Editing an antibody Fv against a clostridial HPr domain protein

The target, an HPr domain-containing protein from Clostridia: MTVRKVQFESMDEVNRFLDVTEHFPFAVDLKRGSRTVNGKSILGVASIGLGREMDFCAHVPELAPEITSSLGFCMR

The starting antibody Fv: VH: QVQLVESGGGVVQPGRSLRLSCAASGFTFSKSRMHWVRQAPGKGLEWVAVILGDGSLKYYADSVKGRFTISRDNSKNTLYLQMNSLRAEDTAVYYCARDRRIREEGTWKMDIWGQGTMVTVSS VL: DIQMTQSPSTLSASVGDRVTITCRASQSIDSSLAWYQQKPGKAPKLLIYKASILQSGVPLRFSGSGSGTEFTLTISSLQPDDFATYYCQQSYSGFTFGQGTKVEIK

Computed backbone of the complex, before any changes:
Amino acid sequence: MTVRKVQFESMDEVNRFLDVTEHFPFAVDLKRGSRTVNGKSILGVASIGLGREMDFCAHVPELAPEITSSLGFCMR
Amino acid sequence: QVQLVESGGGVVQPGRSLRLSCAASGFTFSKSRMHWVRQAPGKGLEWVAVILGDGSLKYYADSVKGRFTISRDNSKNTLYLQMNSLRAEDTAVYYCARDRRIREEGTWKMDIWGQGTMVTVSS
Amino acid sequence: DIQMTQSPSTLSASVGDRVTITCRASQSIDSSLAWYQQKPGKAPKLLIYKASILQSGVPLRFSGSGSGTEFTLTISSLQPDDFATYYCQQSYSGFTFGQGTKVEIK
């Protein structure tokens, strides 16, 4: 599992995140405290909130560089 | 009319290589995620590999990782599976399948399949 | 890896029967499950995706339900065209098929 810190400043950033994650052939979660949501679900991601740092958890040993680059706008 | 046609199957000895092809028509190939799925005679379906539309991400089942390579040529609307170091357990019908995303939940579906090509690995 | 277990492995039924096939995941897959029908010598055909959404052109007698770890495919009134093998498949993490359920004519 690969874990990175992410934060969204707007719904535009949430939509960009989803455009990237919907292509993944592996599971992705967003975690904040005890809360875990599906990182491919607009309802899940939107419910966790804007302006707060959270854990991006990808169910792979490591992320390909092109994935990390595509998500750079929300990495913290 | 949407169509997928596999070719390149045959009988080979263990340790040899084969390359399968899947010719696509009737849809925008470069926008589709593509899969290989296999089925041993009398057995169930086993997923093998996936490649994104632009080729930027490839993912493999553990049983074939390091031996098989999925690739695509979007200018020729063709998907490939390079199979090296073949083993008897690789004997199967190999299907290619088109995968469509459902944006709402990141849901995927393999909605179009080819008719398959038979690969037999025997000593 | 996520294991998918179907039950039963084989069932015998008559035309008009209500048929239920169960698929269990080794961990939660939310609703990331599809059902396929396969007849001998043919490629699989998608029936249901996202656990309960019917693929275009699939008869209304097919329905799916469930979320998390337990899912069902139901055929409300079995027709002659429905004798086939059915597979569930998860797409939550990787892509894993169940072992299949063969529906035979009684």
């Amino acid at each position: 599992m690969t874990v990175r810190k992410v934060q969204f400043e707007s719904m535009d950033e949430v939509n960009r995140f989803l455009d990237v994650t919907e292509h993944f052939p592996f599971a992705v979660d967003l975690k904040r405290g005890s809360r875990t949501v599906n990182g491919k679900s607009i309802l899940g991601v939107a419910s966790i909130g804007l302006g707060r740092e959270m854990d991006f958890c990808a169910h792979v040993p490591e992320l390909a560089p092109e994935i990390t680059s595509s998500l750079g706008f929300c990495m913290r | 009319q949407v169509q997928l046609v596999e070719s390149g199957g045959g009988v080979v000895q263990p340790g040899r290589s084969l390359r399968l092809s899947c010719a696509a028509s009737g849809f925008t190939f470069s926008k589709s995620r593509m899969h290989w799925v296999r089925q041993a005679p009398g057995k169930g379906l086993e997923w093998v590999a996936v490649i994104l539309g632009d080729g930027s991400l490839k993912y493999y089942a553990d049983s074939v990782k390091g031996r098989f390579t999925i690739s695509r040529d979007n200018s020729k609307n063709t998907l490939y599976l390079q199979m090296n170091s073949l083993r008897a357990e690789d004997t199967a019908v190999y299907y290619c399948a088109r995968d469509r995303r459902i944006r709402e939940e990141g849901t995927w579906k393999m909605d179009i399949w080819g008719q398959g090509t038979m690969v037999t690995v025997s000593s | 890896d996520i294991q998918m277990t179907q039950s039963p492995s084989t069932l015998s039924a008559s035309v008009g029967d209500r048929v239920t096939i169960t698929c269990r995941a080794s961990q939660s897959i939310d609703s990331s499950l599809a059902w396929y029908q396969q007849k001998p010598g043919k490629a699989p055909k998608l029936l249901i995706y996202k656990a309960s959404i019917l693929q275009s052109g699939v008869p209304l007698r097919f329905s799916g339900s469930g979320s998390g770890t337990e899912f069902t495919l139901t055929i409300s009134s079995l027709q002659p065209d429905d004798f086939a093998t059915y597979y569930c498949q998860q797409s939550y993490s990787g892509f894993t098929f169940g072992q299949g359920t063969k529906v035979e004519i009684k």

The site centres on a target loop, F24 to A27, and the preceding helix, which carries D19, E22 and H23. E66 and I67 lie on another helix. Target residues have no prefix, while H: and L: mark the antibody's heavy and light chains, each numbered sequentially. All structures and binding outcomes here are computed, with no experiment behind them.

The first variant, H:G55P/L:S93D, gives a large predicted gain. In CDR-L3, serine only grazed the target, whereas aspartate rests against A27 and H59 and hydrogen-bonds to H59 and the A27 backbone. H:P55 makes no lasting contact, though its CDR-H2 neighbour H:S56 now bonds to E66. Either edit could be responsible, and both enter the working design.

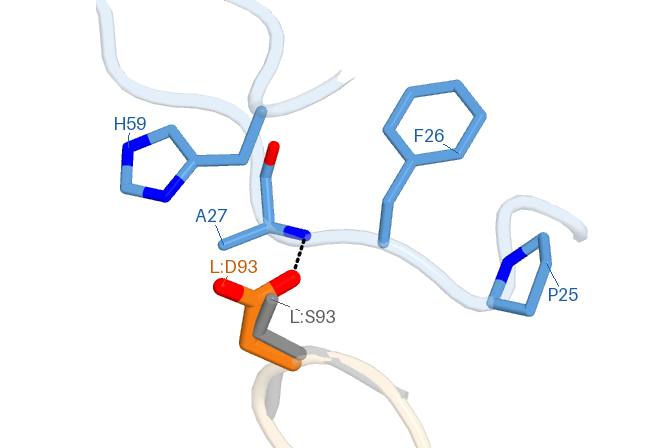
L:S93D beside P25, F26, A27 and H59, with the old side chain gray, the new one orange and target residues blue. Only one of the repeated predictions is pictured each time, with dashes for its possible hydrogen bonds; the text counts only contacts that most of the models share.

With H:L52E/L:G94L, predicted binding is reduced. L:L94 keeps the glycine's backbone hydrogen bond to P25 and adds packing on P25 and F26. But glutamate at H:52 largely gives up the leucine's contact with H23 and P25, and a charge may be unwelcome beside the proline ring. Neither edit is kept.

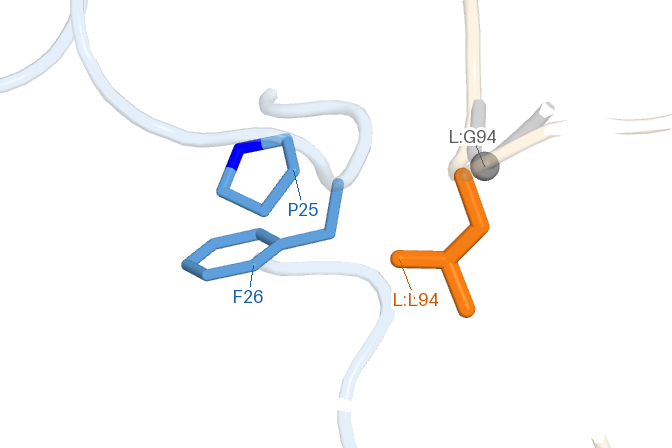
L:G94L with target P25 and F26.

H:R33Y/H:V50W ranks far worse. In CDR-H1, the arginine's hydrogen bond to the H23 backbone gives way to a tyrosine bond to H23. Tryptophan touches P25 as valine did, but H:L52 loses P25 and H:R101 loses its salt bridge to E22. The bigger rings may be displacing their neighbours.

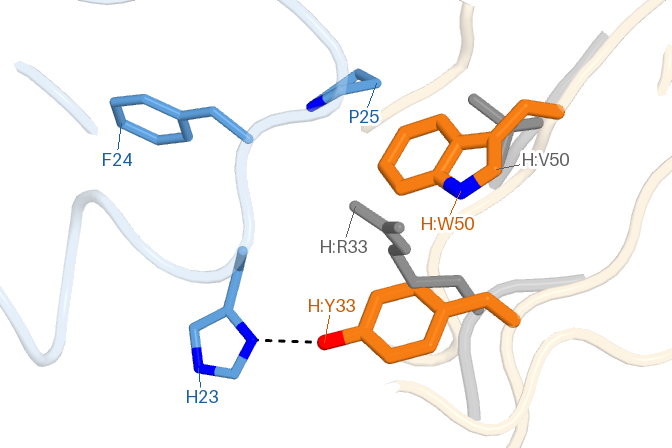
H:R33Y/H:V50W near H23, F24 and P25.

H:S56R/L:F95Y is predicted to be beneficial. Serine offered E66 a hydrogen bond, while the longer, positive arginine lies against it and forms a salt bridge. L:Y95 meets P25 just as phenylalanine did, making the charge pair the likelier explanation. Both edits join the working design.

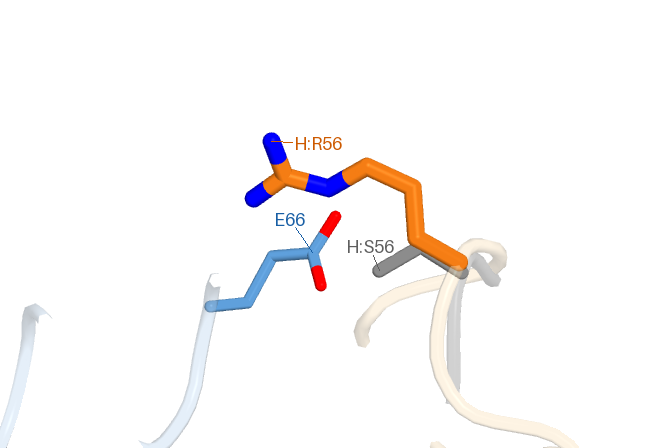
H:S56R with target E66.

A large predicted loss follows H:R56G/H:R101E/L:Y95I. Glycine gives up the E66 salt bridge, and isoleucine no longer holds P25. In CDR-H3, H:E101 replaces the partner of E22 with a like charge and only brushes H23. Any of these could be costly, and the working design stands.

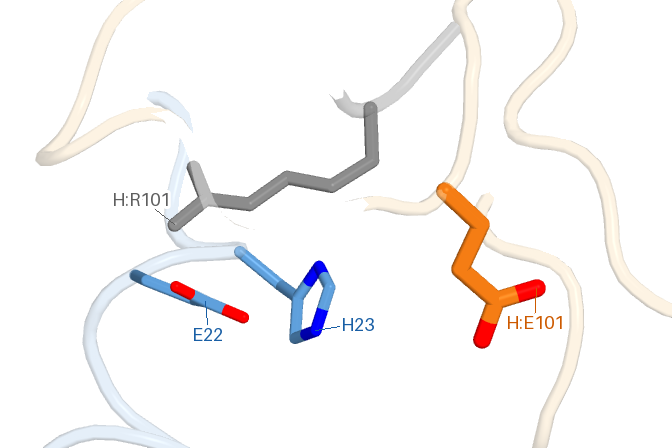
H:R101E next to E22 and H23.

H:V50I/L:Y92N ranks worse. Isoleucine preserves the valine's contact with P25, but the tyrosine ring that lay against A27 becomes a small amide that only skims F26, A27 and K40. That lost packing is the more visible cost.

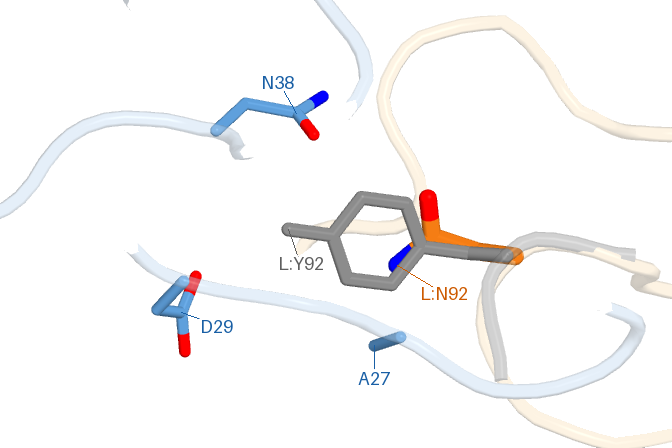
L:Y92N with A27, D29 and N38.

Predicted binding improves with H:S32Y/H:G106R/L:G94F. Glycine at H:106 had no stable contact, whereas arginine lies along L18 and E22 and forms salt bridges to D19 and E22, taking over from H:R103. L:F94 retains the backbone bond to P25 and adds a ring against the nonpolar P25, F26 and V60. H:32 stays out of steady contact, and L:D93 loses its bond to H59. The credit cannot be divided, and all three edits are carried forward.

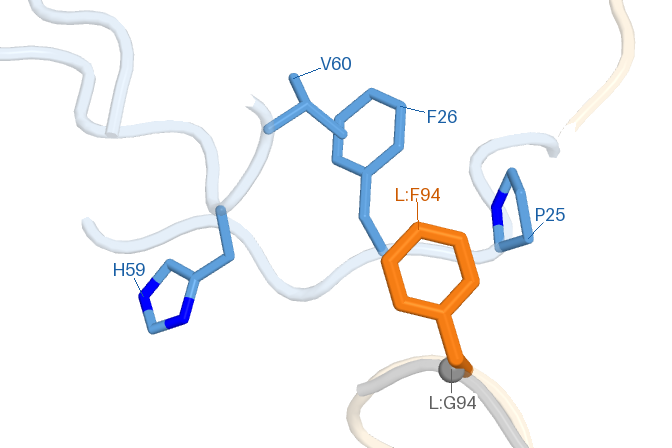
L:G94F among P25, F26, H59 and V60.

H:R33T/H:W108T/L:D93Y ranks far worse. The original side chains hydrogen-bonded to the backbone of H23, E22 and A27, respectively. The variant cannot be placed reliably on the target, so its new contacts are unknown.

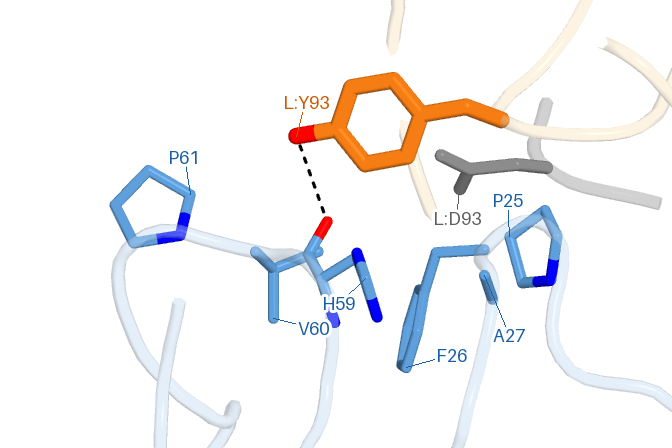
L:D93Y with P25, F26, A27, H59, V60 and P61.

H:W108Y/L:Y92N also brings a large predicted loss. Tyrosine at H:108 still lies against H23 and bonds to it, but the tryptophan's bond to the E22 backbone is gone. L:N92 trades packing on A27 and N38 for a bond from its backbone to K40. An aromatic ring alone may not substitute for tryptophan, though the light-chain edit confounds that reading.

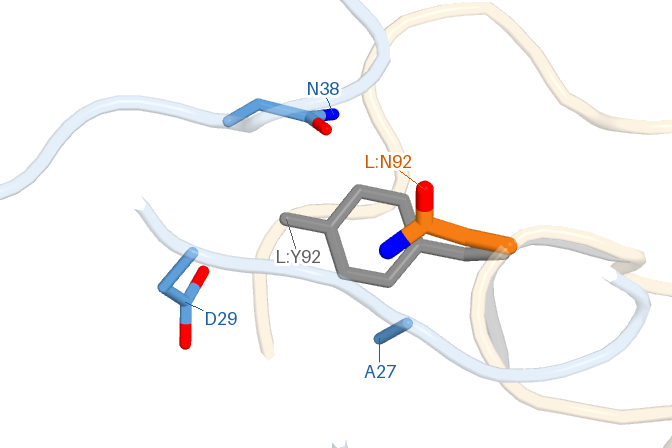
L:Y92N beside A27, D29 and N38.

H:R106V/L:Y95D is predicted to be deleterious. Short, neutral valine cannot pair with D19 or E22 and merely grazes K40. Aspartate at L:95 leaves P25 without the tyrosine's cover, so both charge pairing and nonpolar contact suffer.

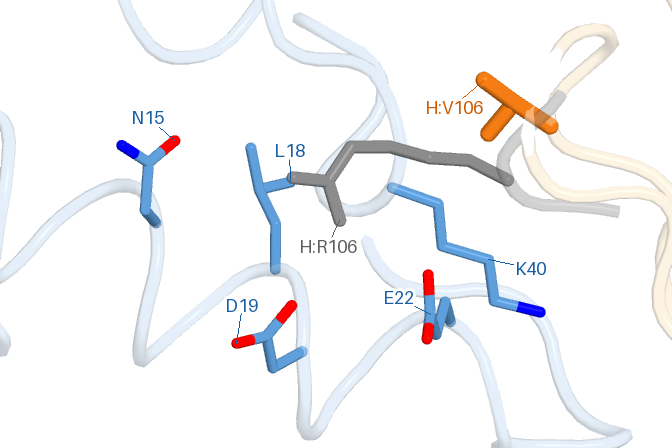
H:R106V with N15, L18, D19, E22 and K40.

For H:R33T/L:D93G/L:Y95L, predicted binding is sharply reduced. The edits replace side chains that bonded to the H23 and A27 backbone, plus a ring on P25. No trustworthy arrangement of the complex emerges. This happened with H:R33T before, but L:93 changed both times too.

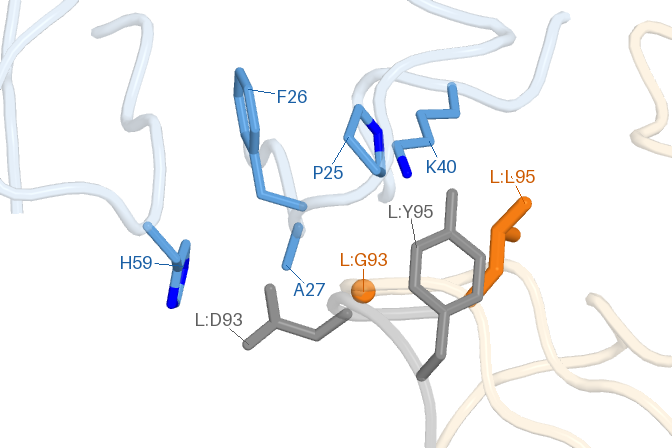
L:D93G/L:Y95L near P25, F26, A27, K40 and H59.

H:W108N/L:Y92L ranks far below the working design. Asparagine scarcely reaches E22, giving up the tryptophan's backbone bond and its packing on H23, and the H:R101 salt bridge goes as well. L:L92 bonds to A27 and K40 through its backbone but lacks the tyrosine's packing. Small polar contacts apparently do not make up for the missing rings.

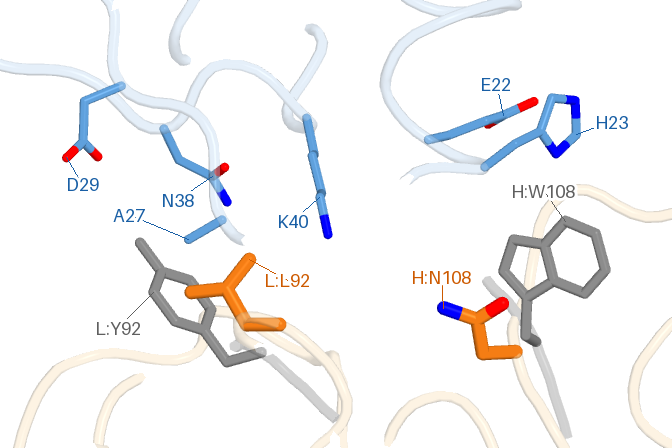
L:Y92L/H:W108N with E22, H23, A27, D29, N38 and K40.

H:Y59S/H:R106H produces a large predicted loss. In CDR-H2, tyrosine covered P25 and F26, while serine hardly meets P25. Histidine at H:106 still touches and hydrogen-bonds to E22, but it is shorter than arginine and mostly uncharged, and the salt bridges disappear.

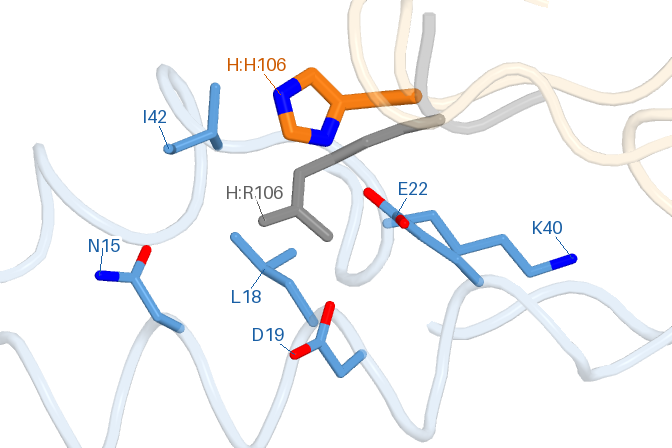
H:R106H among N15, L18, D19, E22, K40 and I42.

H:R33M/H:R106N/L:D93T is predicted to be strongly deleterious. Methionine cannot donate the arginine's hydrogen bond to the H23 backbone. H:N106 leaves the acidic helix for faint contact with N38 and K40, although H:R103 regains E22. L:T93 keeps the A27 backbone bond and shifts its packing to F26, so suspicion falls mainly on the lost arginines.

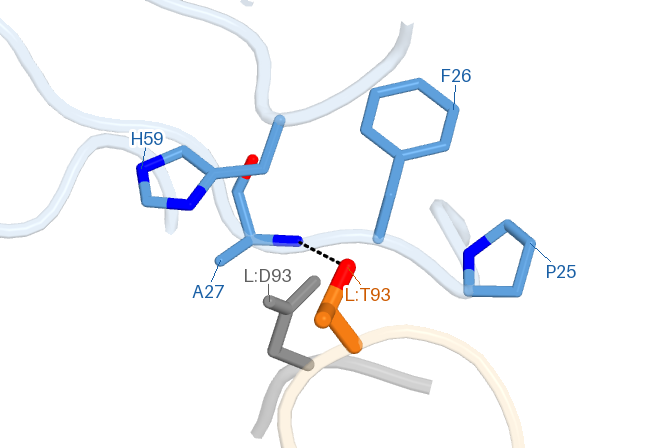
L:D93T with P25, F26, A27 and H59.

Predicted binding falls steeply with H:R101N/H:R106D. H:N101 still touches E22 but loses the salt bridge and the bond to H23. H:D106 abandons D19 and E22, plausibly repelled, and only brushes K40 and S41. A returning bridge from H:R103 to D19 does not rescue the variant.

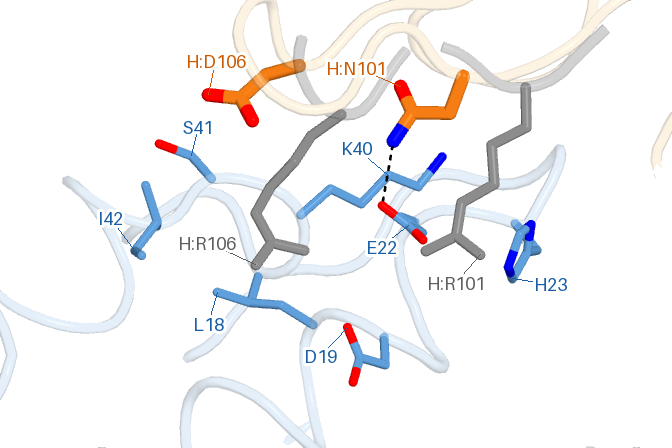
H:R101N/H:R106D with L18, D19, E22, H23, K40, S41 and I42.

H:R101S/L:Y92P ranks far worse. Serine retains only packing on H23, and proline swaps the tyrosine's packing for backbone bonds to A27 and K40. The unedited H:R106 and H:W108 also lose their bonds to E22, suggesting that these CDR-H3 contacts depend on one another.

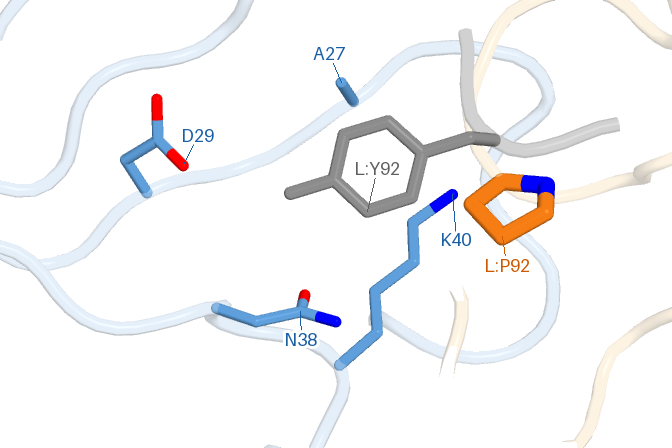
L:Y92P near A27, D29, N38 and K40.

The best design overall therefore carries H:S32Y/H:G55P/H:S56R/H:G106R/L:S93D/L:G94F/L:F95Y. It ranks far better than the start, and its interface is predicted with confidence.

Its sequence: VH: QVQLVESGGGVVQPGRSLRLSCAASGFTFSKYRMHWVRQAPGKGLEWVAVILGDPRLKYYADSVKGRFTISRDNSKNTLYLQMNSLRAEDTAVYYCARDRRIREERTWKMDIWGQGTMVTVSS VL: DIQMTQSPSTLSASVGDRVTITCRASQSIDSSLAWYQQKPGKAPKLLIYKASILQSGVPLRFSGSGSGTEFTLTISSLQPDDFATYYCQQSYDFYTFGQGTKVEIK

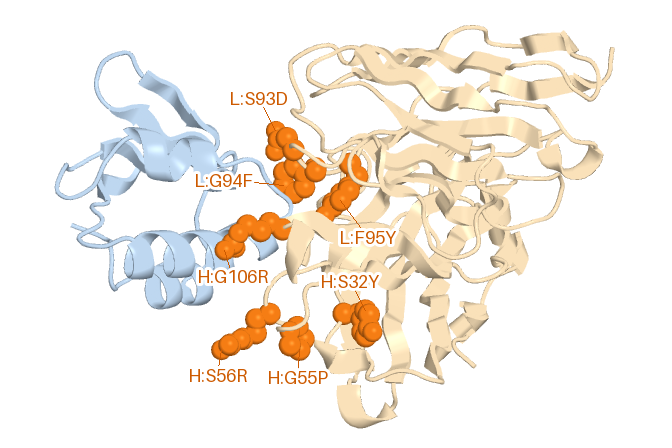
The final complex, with the target pale blue, the binder pale orange and side chains changed from the start as orange spheres.

Because every variant combines edits, the lessons for single positions remain inferences. The predictions favor long, positive side chains facing the target's acids: H:R101 and H:R106 at D19 and E22, and H:R56 at E66. They favor hydrogen bonds to exposed target backbone, from H:R33 to H23, H:W108 to E22 and L:D93 to A27. Around P25 and F26 they favor nonpolar cover from H:V50, H:L52 and the rings of H:Y59, L:F94 and L:Y95, with L:Y92 against A27 and N38.

What they disfavor is shortening the arginines or reversing their charge, placing acids beside P25, replacing the interface rings with smaller side chains, and adding bulk at H:33 and H:50 together.